Substitutions in an antibody Fv directed at archaeal Rpo6

The starting design is an antibody Fv placed against Rpo6, a subunit of the archaeal DNA-directed RNA polymerase. All structures and binding effects described here are computed, and none is measured.

Target sequence: MKIGPPWLTRFERARIIGIRALQISLGAPVLIQVSEELSDPITIAEKELELGLLPIIVVRWTPEGKIQEIPIKYLKLRPQL

Starting design: VH: QVQLVQSGAEVKKPGSSVKVSCKASGGTFSNLAISWVRQAPGQGLEWMGWIIPSVGTTNYAQKFQGRVIITADESSNTAYMELNSLKSEDTAVYYCAKDFYSLEGPSEIIGPGLFGIWGQGTMVTVSS VL: DIVLTQTPLSLPVSLGDQASISCRSSQSLLLDPDNTALHWYLQKPGQSPKLLIYKASNRFSGVPDRFSGSGSGTDFTLKISRVEAEDLGVYFCSQSFNLFTVTFGAGTKLELK

A model of the two together, with the target as the first chain:
């Protein structure tokens, strides 16, 4: 059973990045090596997501009552550009 | 509807290991995390770690890092917690717990740590 | 680590009383406007903990409406409008703000006078 695209939607991605950046800004452990050039919480969160390191599950559902629980590891980042 | 049924009580000697099982009944684990939480007699709750069974990803509380191993077998709907090098202060009831979520919109973002269903607990006694 | 401080540690009541239990966090638990990572559990004597309130104010399925949760940021309150015998036990708050760790308050024992 498959709900939505095989990648994170723009809204899912924005919410994940926002929440993770907030955690980092309040002192949560980071999952990548940081440097003076890479210390911004939003940028760190984007890198963690890009590297597939976040233990997050996306739950999608339809009004018909279909539900899918998807570890974000299994969702591609949207091909961009 | 899903129930978590744990293995029976155990009595262990210091220096040994224990492996507690947690089986989902009436459904499956799904893709959500399973956590282990312990409670020493007369004490509060202490989180030990979690596993996401479908992926195999684990995370352990720093206090237990190096002594705890959490695993899962999706084919049998069973998670396991193994605690090594037991000491008398490891005497406790060990609980497994499955994450819960509520749907507020068409998509939700879930991290571990909201325990909706708990197993009945497994008493582990470590005596010298 | 995020520390949760519960007060009081023991709360003697008579049946029918209103009860109020506090949980204070060492940091804000607000992830977004509708998502505060503070949860309440009840452990009745001889039983496993059970979820009562999630995300500060939402009652779990089957929890009577005499239980209510409130608060945001760092200060949270669980209220019981009329204590019944089945409400006796130990109440724990917990946080799931960070992806990797969970912590609990020390617990508040609700007991008869």
């Amino acid at each position: 059973m498959k709900i939505g695209p095989p990648w994170l939607t723009r809204f899912e991605r924005a919410r994940i990045i926002g929440i993770r950046a907030l955690q980092i800004s309040l002192g949560a452990p980071v999952l990548i090596q940081v440097s003076e050039e890479l210390s911004d919480p939003i940028t760190i969160a984007e890198k963690e997501l890009e590297l597939g390191l976040l233990p997050i599950i996306v739950v999608r559902w339809t009004p018909e009552g279909k539900i899918q629980e998807i570890p974000i590891k299994y969702l591609k980042l949207r091909p961009q550009l | 509807q899903v129930q978590l049924v744990q293995s029976g009580a155990e009595v262990k000697k210091p220096g040994s290991s224990v492996k507690v099982s947690c089986k989902a009944s009436g459904g499956t684990f799904s893709n959500l995390a399973i956590s282990w939480v312990r409670q020493a007699p007369g004490q509060g709750l202490e989180w030990m770690g979690w596993i996401i069974p479908s992926v195999g990803t684990t995370n352990y509380a720093q206090k237990f890092q190096g002594r705890v191993i959490i695993t899962a077998d999706e084919s049998s709907n069973t998670a396991y917690m193994e605690l090594n090098s037991l000491k008398s202060e490891d005497t406790a009831v060990y609980y497994c717990a499955k994450d819960f979520y509520s749907l507020e919109g068409p998509s939700e973002i879930i991290g571990p740590g909201l325990f909706g269903i708990w197993g009945q607990g497994t008493m582990v006694t470590v005596s010298s | 680590d995020i520390v949760l401080t519960q007060t009081p540690l023991s709360l003697p009541v008579s049946l029918g009383d209103q009860a109020s239990i506090s949980c204070r966090s060492s940091q804000s638990l607000l992830l977004d406007p509708d998502n505060t990572a503070l949860h309440w559990y009840l452990q009745k004597p001889g039983q496993s903990p059970k979820l009562l309130i999630y995300k500060a104010s939402n009652r779990f399925s089957g929890v009577p409406d005499r239980f209510s949760g409130s608060g945001s940021g760092t200060d949270f309150t669980l209220k019981i409008s009329r204590v019944e015998a089945e409400d006796l036990g130990v109440y724990f708050c917990s946080q799931s703000f960070n992806l990797f760790t969970v912590t609990f308050g020390a617990g508040t024992k609700l007991e008869l006078k």

Binder residues carry H: for the heavy chain or L: for the light chain, and unprefixed residues belong to the target. Numbering is sequential along each chain.

CDR-H3 runs alongside a target strand, with the backbones of H:P106, H:E108 and H:I110 hydrogen bonded to those of W61, V59 and I57. H:N31, H:L32 and H:Y101 gather around E69, while CDR-H2 covers P55 and reaches Y74. On a target helix, R15 forms salt bridges with H:E108 and L:D32, and L:F97 lies against L22, Q23 and L26. Each trial modifies the reference, meaning the best design so far, and is compared with it.

1. The predicted consequence of H:L103R with H:I110S is weakened binding. In CDR-H3, arginine still rests against W61 and I67, as leucine does. Serine keeps the backbone hydrogen bond to I57 but gives up isoleucine's packing there, and H:Y101 loses its hydrogen bond to E69. These losses may contribute, but neither substitution is isolated.

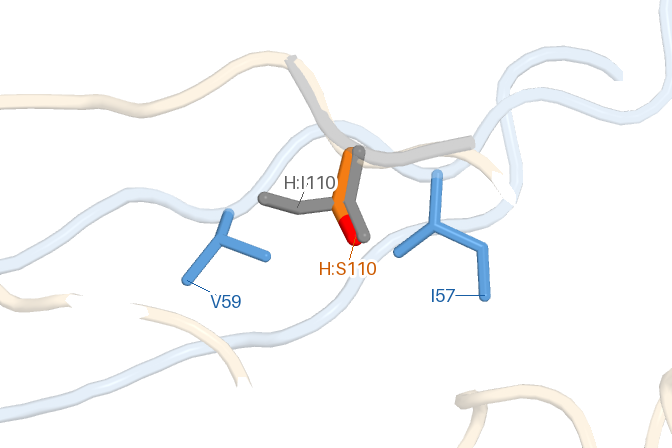
H:I110S beside target I57 and V59, with the old side chain in gray, the new one in orange and target residues in blue. The close-ups each come from a single predicted structure, whose polar contacts are dashed; some don't hold up in repeat predictions, and the text doesn't count them.

2. For binding to the target, H:A33V, H:E108V and H:P112G together are predicted to be strongly detrimental. In the reference, H:A33 of CDR-H1 has no persistent contact, H:E108 engages R15 and V59, and H:P112 only grazes P55. The variant cannot be placed reliably on the target, so its contacts offer no explanation. Glycine in place of proline could loosen CDR-H3, though this is conjecture.

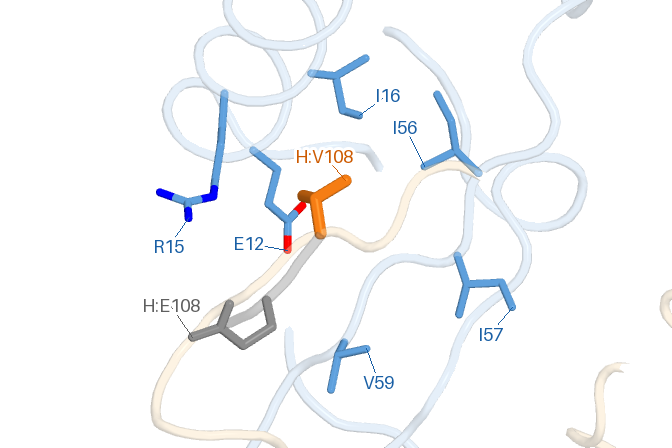
H:E108V with target E12, R15, I16, I56, I57 and V59.

3. With H:V55T and H:I110S, the binder is predicted to underperform the reference. Threonine, similar in shape to valine, keeps the CDR-H2 contacts with P71, K73 and Y74. Serine again retains the backbone bond to I57 without the packing. H:Y101 gains contact with I67, while H:I109 leaves V58. The recurring loss at I57 suggests that serine covers the strand poorly in this version of the loop.

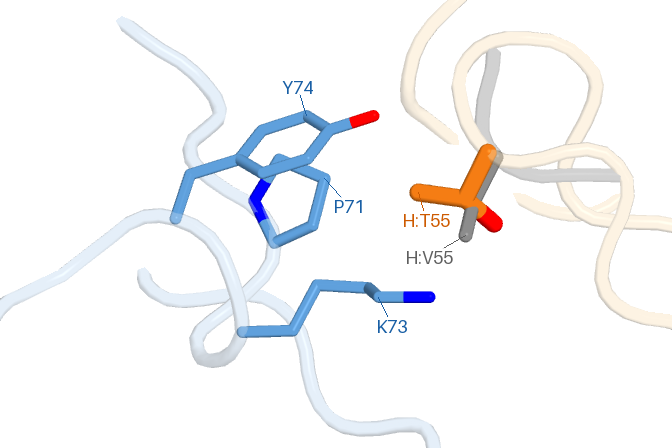
H:V55T with target P71, K73 and Y74.

4. According to the model, H:S30G with H:V55T likely has little effect on binding. Position H:30 in CDR-H1 stays at the margin of E69, and threonine keeps valine's partners. H:L103 gains V59, whereas H:L32 loses I57 and H:I109 loses V58. Threonine thus appears tolerated, which points to H:I110S as the likelier liability in trial 3. The starting design remains the reference.

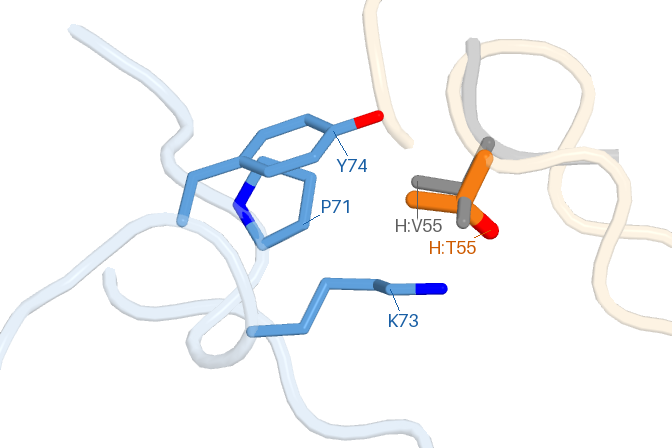
H:V55T alongside target P71, K73 and Y74.

5. In the prediction, L:F97H with L:F100V seems to hurt binding. Histidine preserves the contact and backbone hydrogen bond with Q23 but no longer covers L22 and L26. L:F100 lies against L31 and P55, whereas valine merely brushes P29 and L31. New contacts with I56, P55 and R20 elsewhere apparently fail to offset the reduced hydrophobic coverage by CDR-L3.

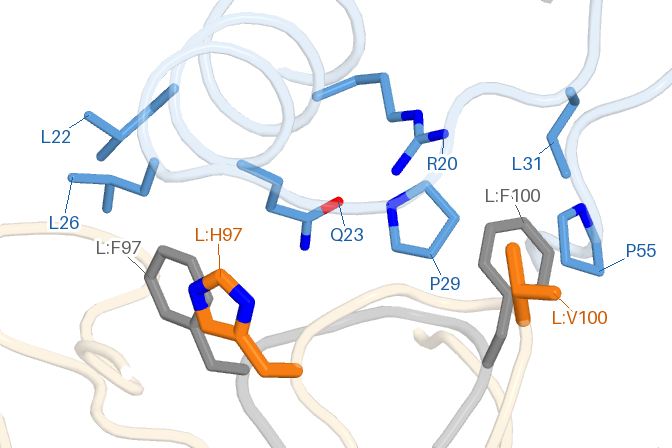
L:F97H and L:F100V with target L22, Q23, L26, P29, L31 and P55.

6. The computed consequence of H:W50K, H:E108F and L:L30M is greatly weakened binding. Beforehand, H:W50 of CDR-H2 sits on P55, H:E108 pairs with R15, and L:L30 of CDR-L1 scarcely reaches L22. No dependable arrangement of the complex emerges afterwards. Lysine may be a poor replacement for an aromatic ring against proline, but the cause cannot be assigned.

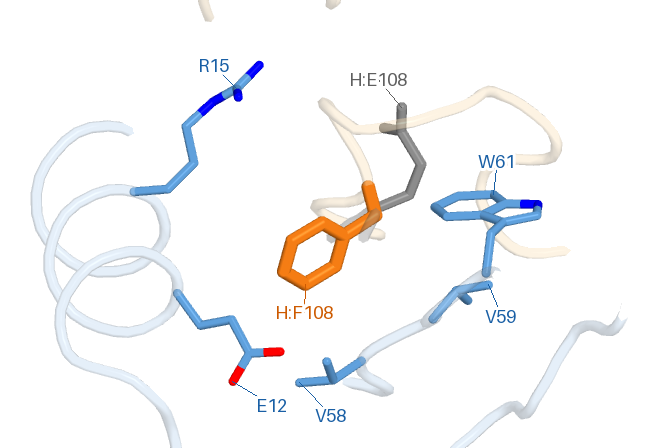
H:E108F with target E12, R15, V58, V59 and W61.

7. For modelled binding, the combination of H:L32Y, H:L103E and H:G105S is highly detrimental. In the reference, H:L32 contacts I57 and E69, H:L103 contacts W61 and I67, and the H:G105 backbone bonds to W61. The variant's position on the target is uncertain. Added bulk, a charge beside hydrophobic residues and lost glycine flexibility are all possible causes.

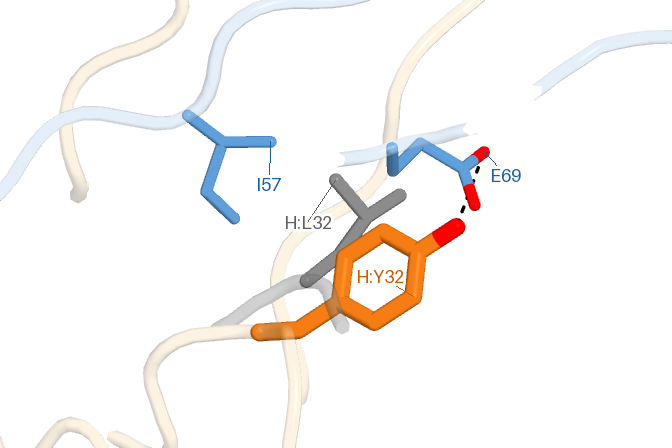
H:L32Y with target I57 and E69.

8. With H:E108T, H:I110S and H:G111L, the binder is predicted to outperform the reference. Threonine gives up the R15 salt bridge but keeps the backbone bond to V59, so that bridge is dispensable here. Serine now retains both the bond and the packing with I57. Leucine reaches I56, where glycine only skims P55. H:I52 gains I57, H:S107 settles against E12, and H:I109 loses V58. Threonine's preference for extended backbones and leucine's added hydrophobic surface may both help, although neither is tested alone. All three substitutions are carried forward in the new reference.

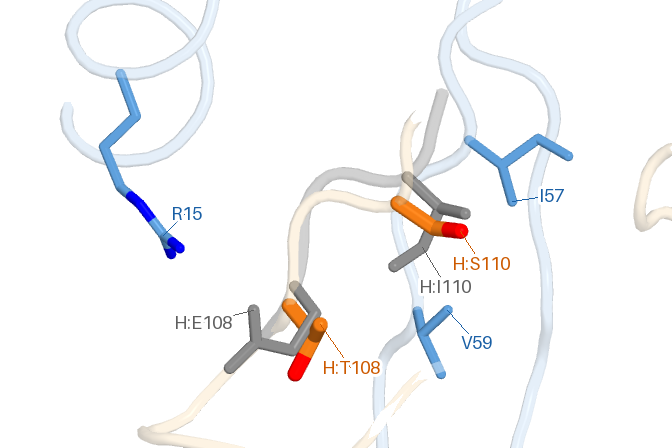
H:E108T and H:I110S with target R15, I57 and V59.

9. The model indicates that H:I109V, H:S110R and L:F100V likely diminish binding sharply. H:V109 keeps R15 but exchanges I16 for I19, arginine keeps the I57 interactions and adds V59, and L:V100 still meets L31. Elsewhere, H:L103 and H:G105 lose their hold on W61, and H:N31 loses its backbone bond to E69. The cost may therefore lie in a shifted fit along the target strands.

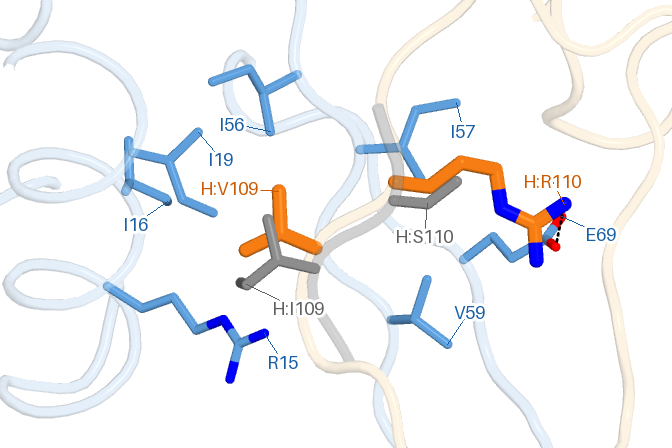
H:I109V and H:S110R with target R15, I16, I19, I57 and V59.

10. As modelled, H:Y101F with H:E104F seems to hurt binding severely. H:F101 still lies against V59 and E69 and adds I57, but lacks the hydroxyl that bonds to E69. H:E104 lightly touches R15 and W61, whereas its replacement finds no lasting partner. The hydrogen bonds from H:G105 to W61 and H:S107 to E12 also disappear. Lost polar contacts across CDR-H3 plausibly account for the decline.

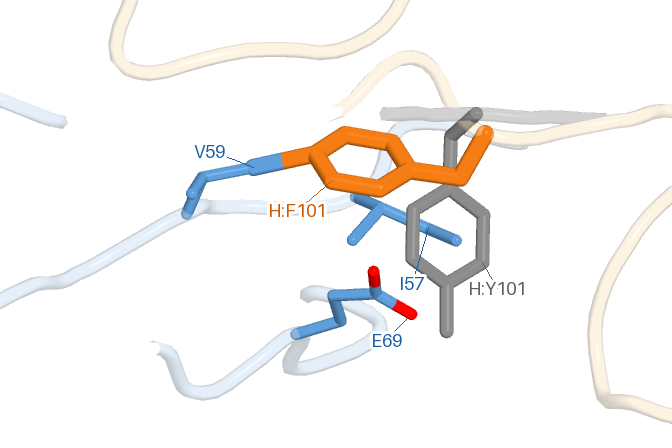
H:Y101F with target I57, V59 and E69, the old binder being superimposed on the new pose.

11. The expected consequence of H:L32I, H:L111V and L:F100L is weakened binding. H:I32 keeps I57 and E69, H:V111 keeps I56, and L:L100 keeps L31 while adding P29. H:S110 no longer packs against I57. Such modest changes do not clearly explain the result, and they show that retaining hydrophobic partners need not preserve the predicted binding.

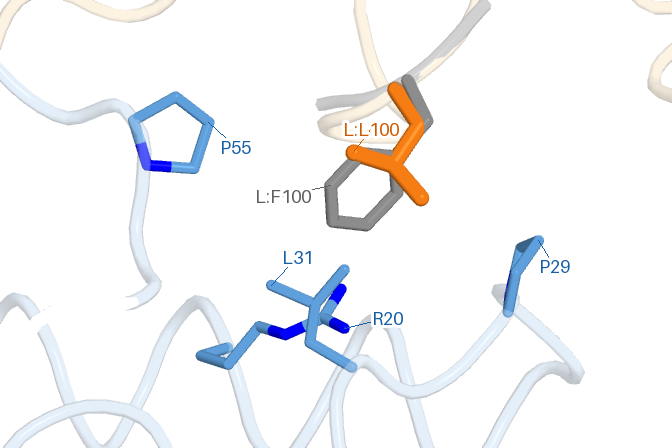
L:F100L with target R20, P29, L31 and P55.

12. For binding to the target, H:V55T with L:D34G is predicted to be beneficial. Threonine again keeps P71, K73 and Y74. Position L:34 in CDR-L1 has no stable target contact before or after, but nearby L:D32 gains packing against I19. Because H:V55T is part of a neutral pair in trial 4, glycine may help by letting CDR-L1 settle, although the differing backgrounds leave this unproven. Both substitutions join the reference.

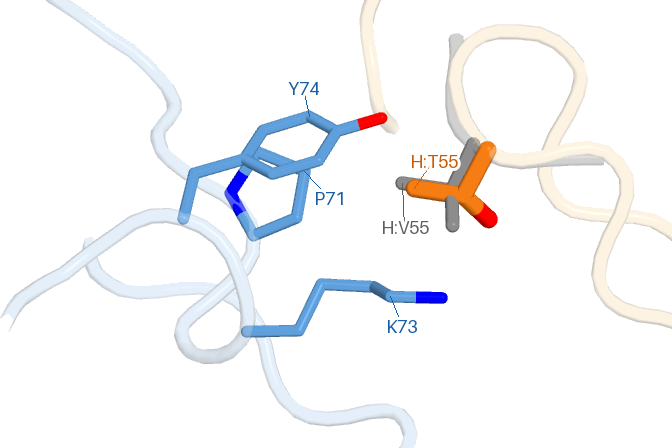
H:V55T next to target P71, K73 and Y74.

13. With H:L103P, H:S110I and H:L111G, the binder is predicted to fall far below the reference. Proline still meets W61, and isoleucine adds V59 to the I57 interactions. H:L111 by now only grazes I19 and Q23, and glycine likewise grazes P55. H:P106 and H:I109 even gain interactions, so the contacts do not explain the decline. Proline's constraint or the two reversions may disfavor the bound shape of CDR-H3.

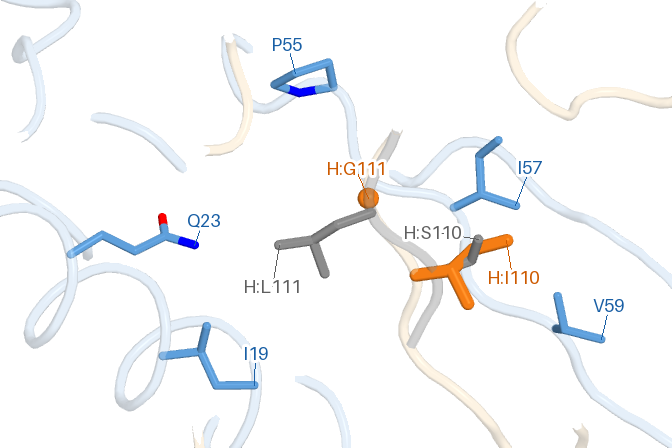
H:S110I and H:L111G with target I19, Q23, P55, I57 and V59.

14. According to the model, H:L32H with L:L31Y likely diminishes binding. Histidine retains I57 and E69 and adds a hydrogen bond to E69. Tyrosine contacts I19 in place of leucine's partner Q23, and H:I109 also gains I19. Meanwhile, L:F97 loses L22 and L:L99 loses I56. Disturbed light-chain packing may outweigh the new bond.

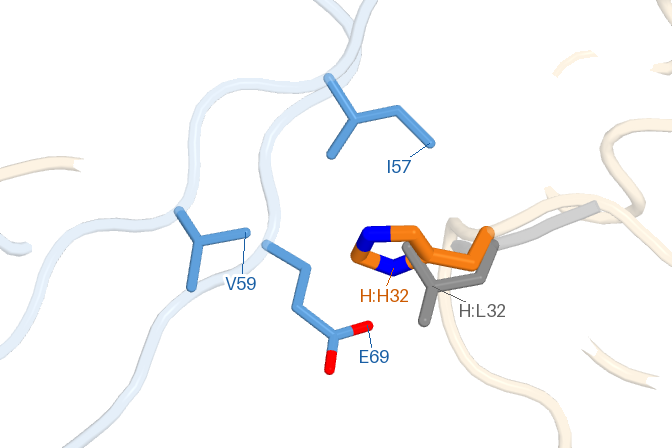
H:L32H with target I57, V59 and E69.

15. In the prediction, H:N31R, H:L32I and H:Y101R seem to hurt binding greatly. H:R31 keeps P71 but loses asparagine's hydrogen bonds and packing with E69, while H:I32 keeps leucine's partners. H:R101 replaces tyrosine's hydrogen bond with a salt bridge to E69 and adds I67. Links from H:S30 to E69, H:E104 to R15 and H:S107 to E12 are also lost. Complementary charge apparently cannot replace this polar network.

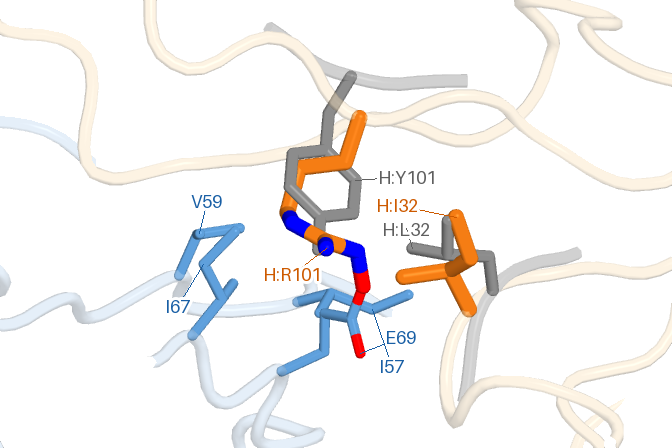
H:Y101R and H:L32I with target I57, V59, I67 and E69.

The best design overall is that of trial 12, carrying H:V55T, H:E108T, H:I110S, H:G111L and L:D34G. It is predicted to bind far better than the starting design, and its interface is modelled with confidence.

Final design: VH: QVQLVQSGAEVKKPGSSVKVSCKASGGTFSNLAISWVRQAPGQGLEWMGWIIPSTGTTNYAQKFQGRVIITADESSNTAYMELNSLKSEDTAVYYCAKDFYSLEGPSTISLPGLFGIWGQGTMVTVSS VL: DIVLTQTPLSLPVSLGDQASISCRSSQSLLLDPGNTALHWYLQKPGQSPKLLIYKASNRFSGVPDRFSGSGSGTDFTLKISRVEAEDLGVYFCSQSFNLFTVTFGAGTKLELK

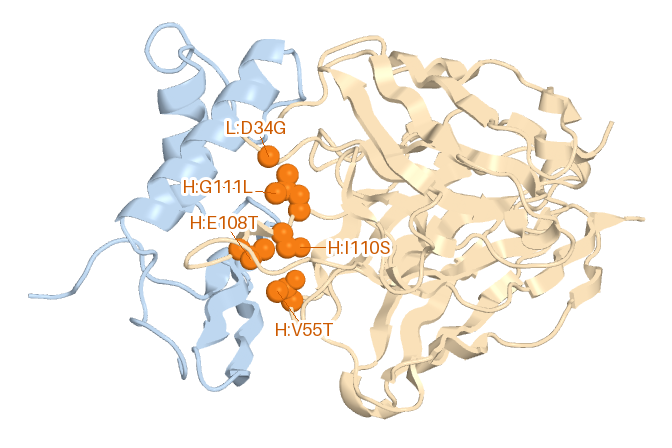
The final complex, with the target in pale blue, the binder in pale orange and side chains that differ from the start as orange spheres.

The predictions favor a CDR-H3 that pairs its backbone with I57 and V59. The preferred combination is small polar side chains at H:108 and H:110 with leucine at H:111, while H:I109 rests against R15 and I16. Serine at H:110 appears to depend on that context. Around E69, the favored groups are neutral hydrogen-bonding ones, H:S30, H:N31 and H:Y101, beside the hydrophobic H:L32. Acidic H:E104 and L:D32 meet R15, and the hydroxyl-bearing H:S107 meets E12.

The predictions also favor large hydrophobic side chains over the target's nonpolar patches: H:W50 on P55, H:L103 on W61, L:F97 on L22 and L26, L:L99 on P55 and I56, and L:F100 on L31. Threonine at H:55 and glycine at L:34 are favored as a pair. Changes to avoid, each seen only in combination, include shrinking the CDR-L3 phenylalanines, replacing H:L32, putting a charge or proline at H:103, and exchanging the hydrogen-bonding partners of E69 for phenylalanine or arginine.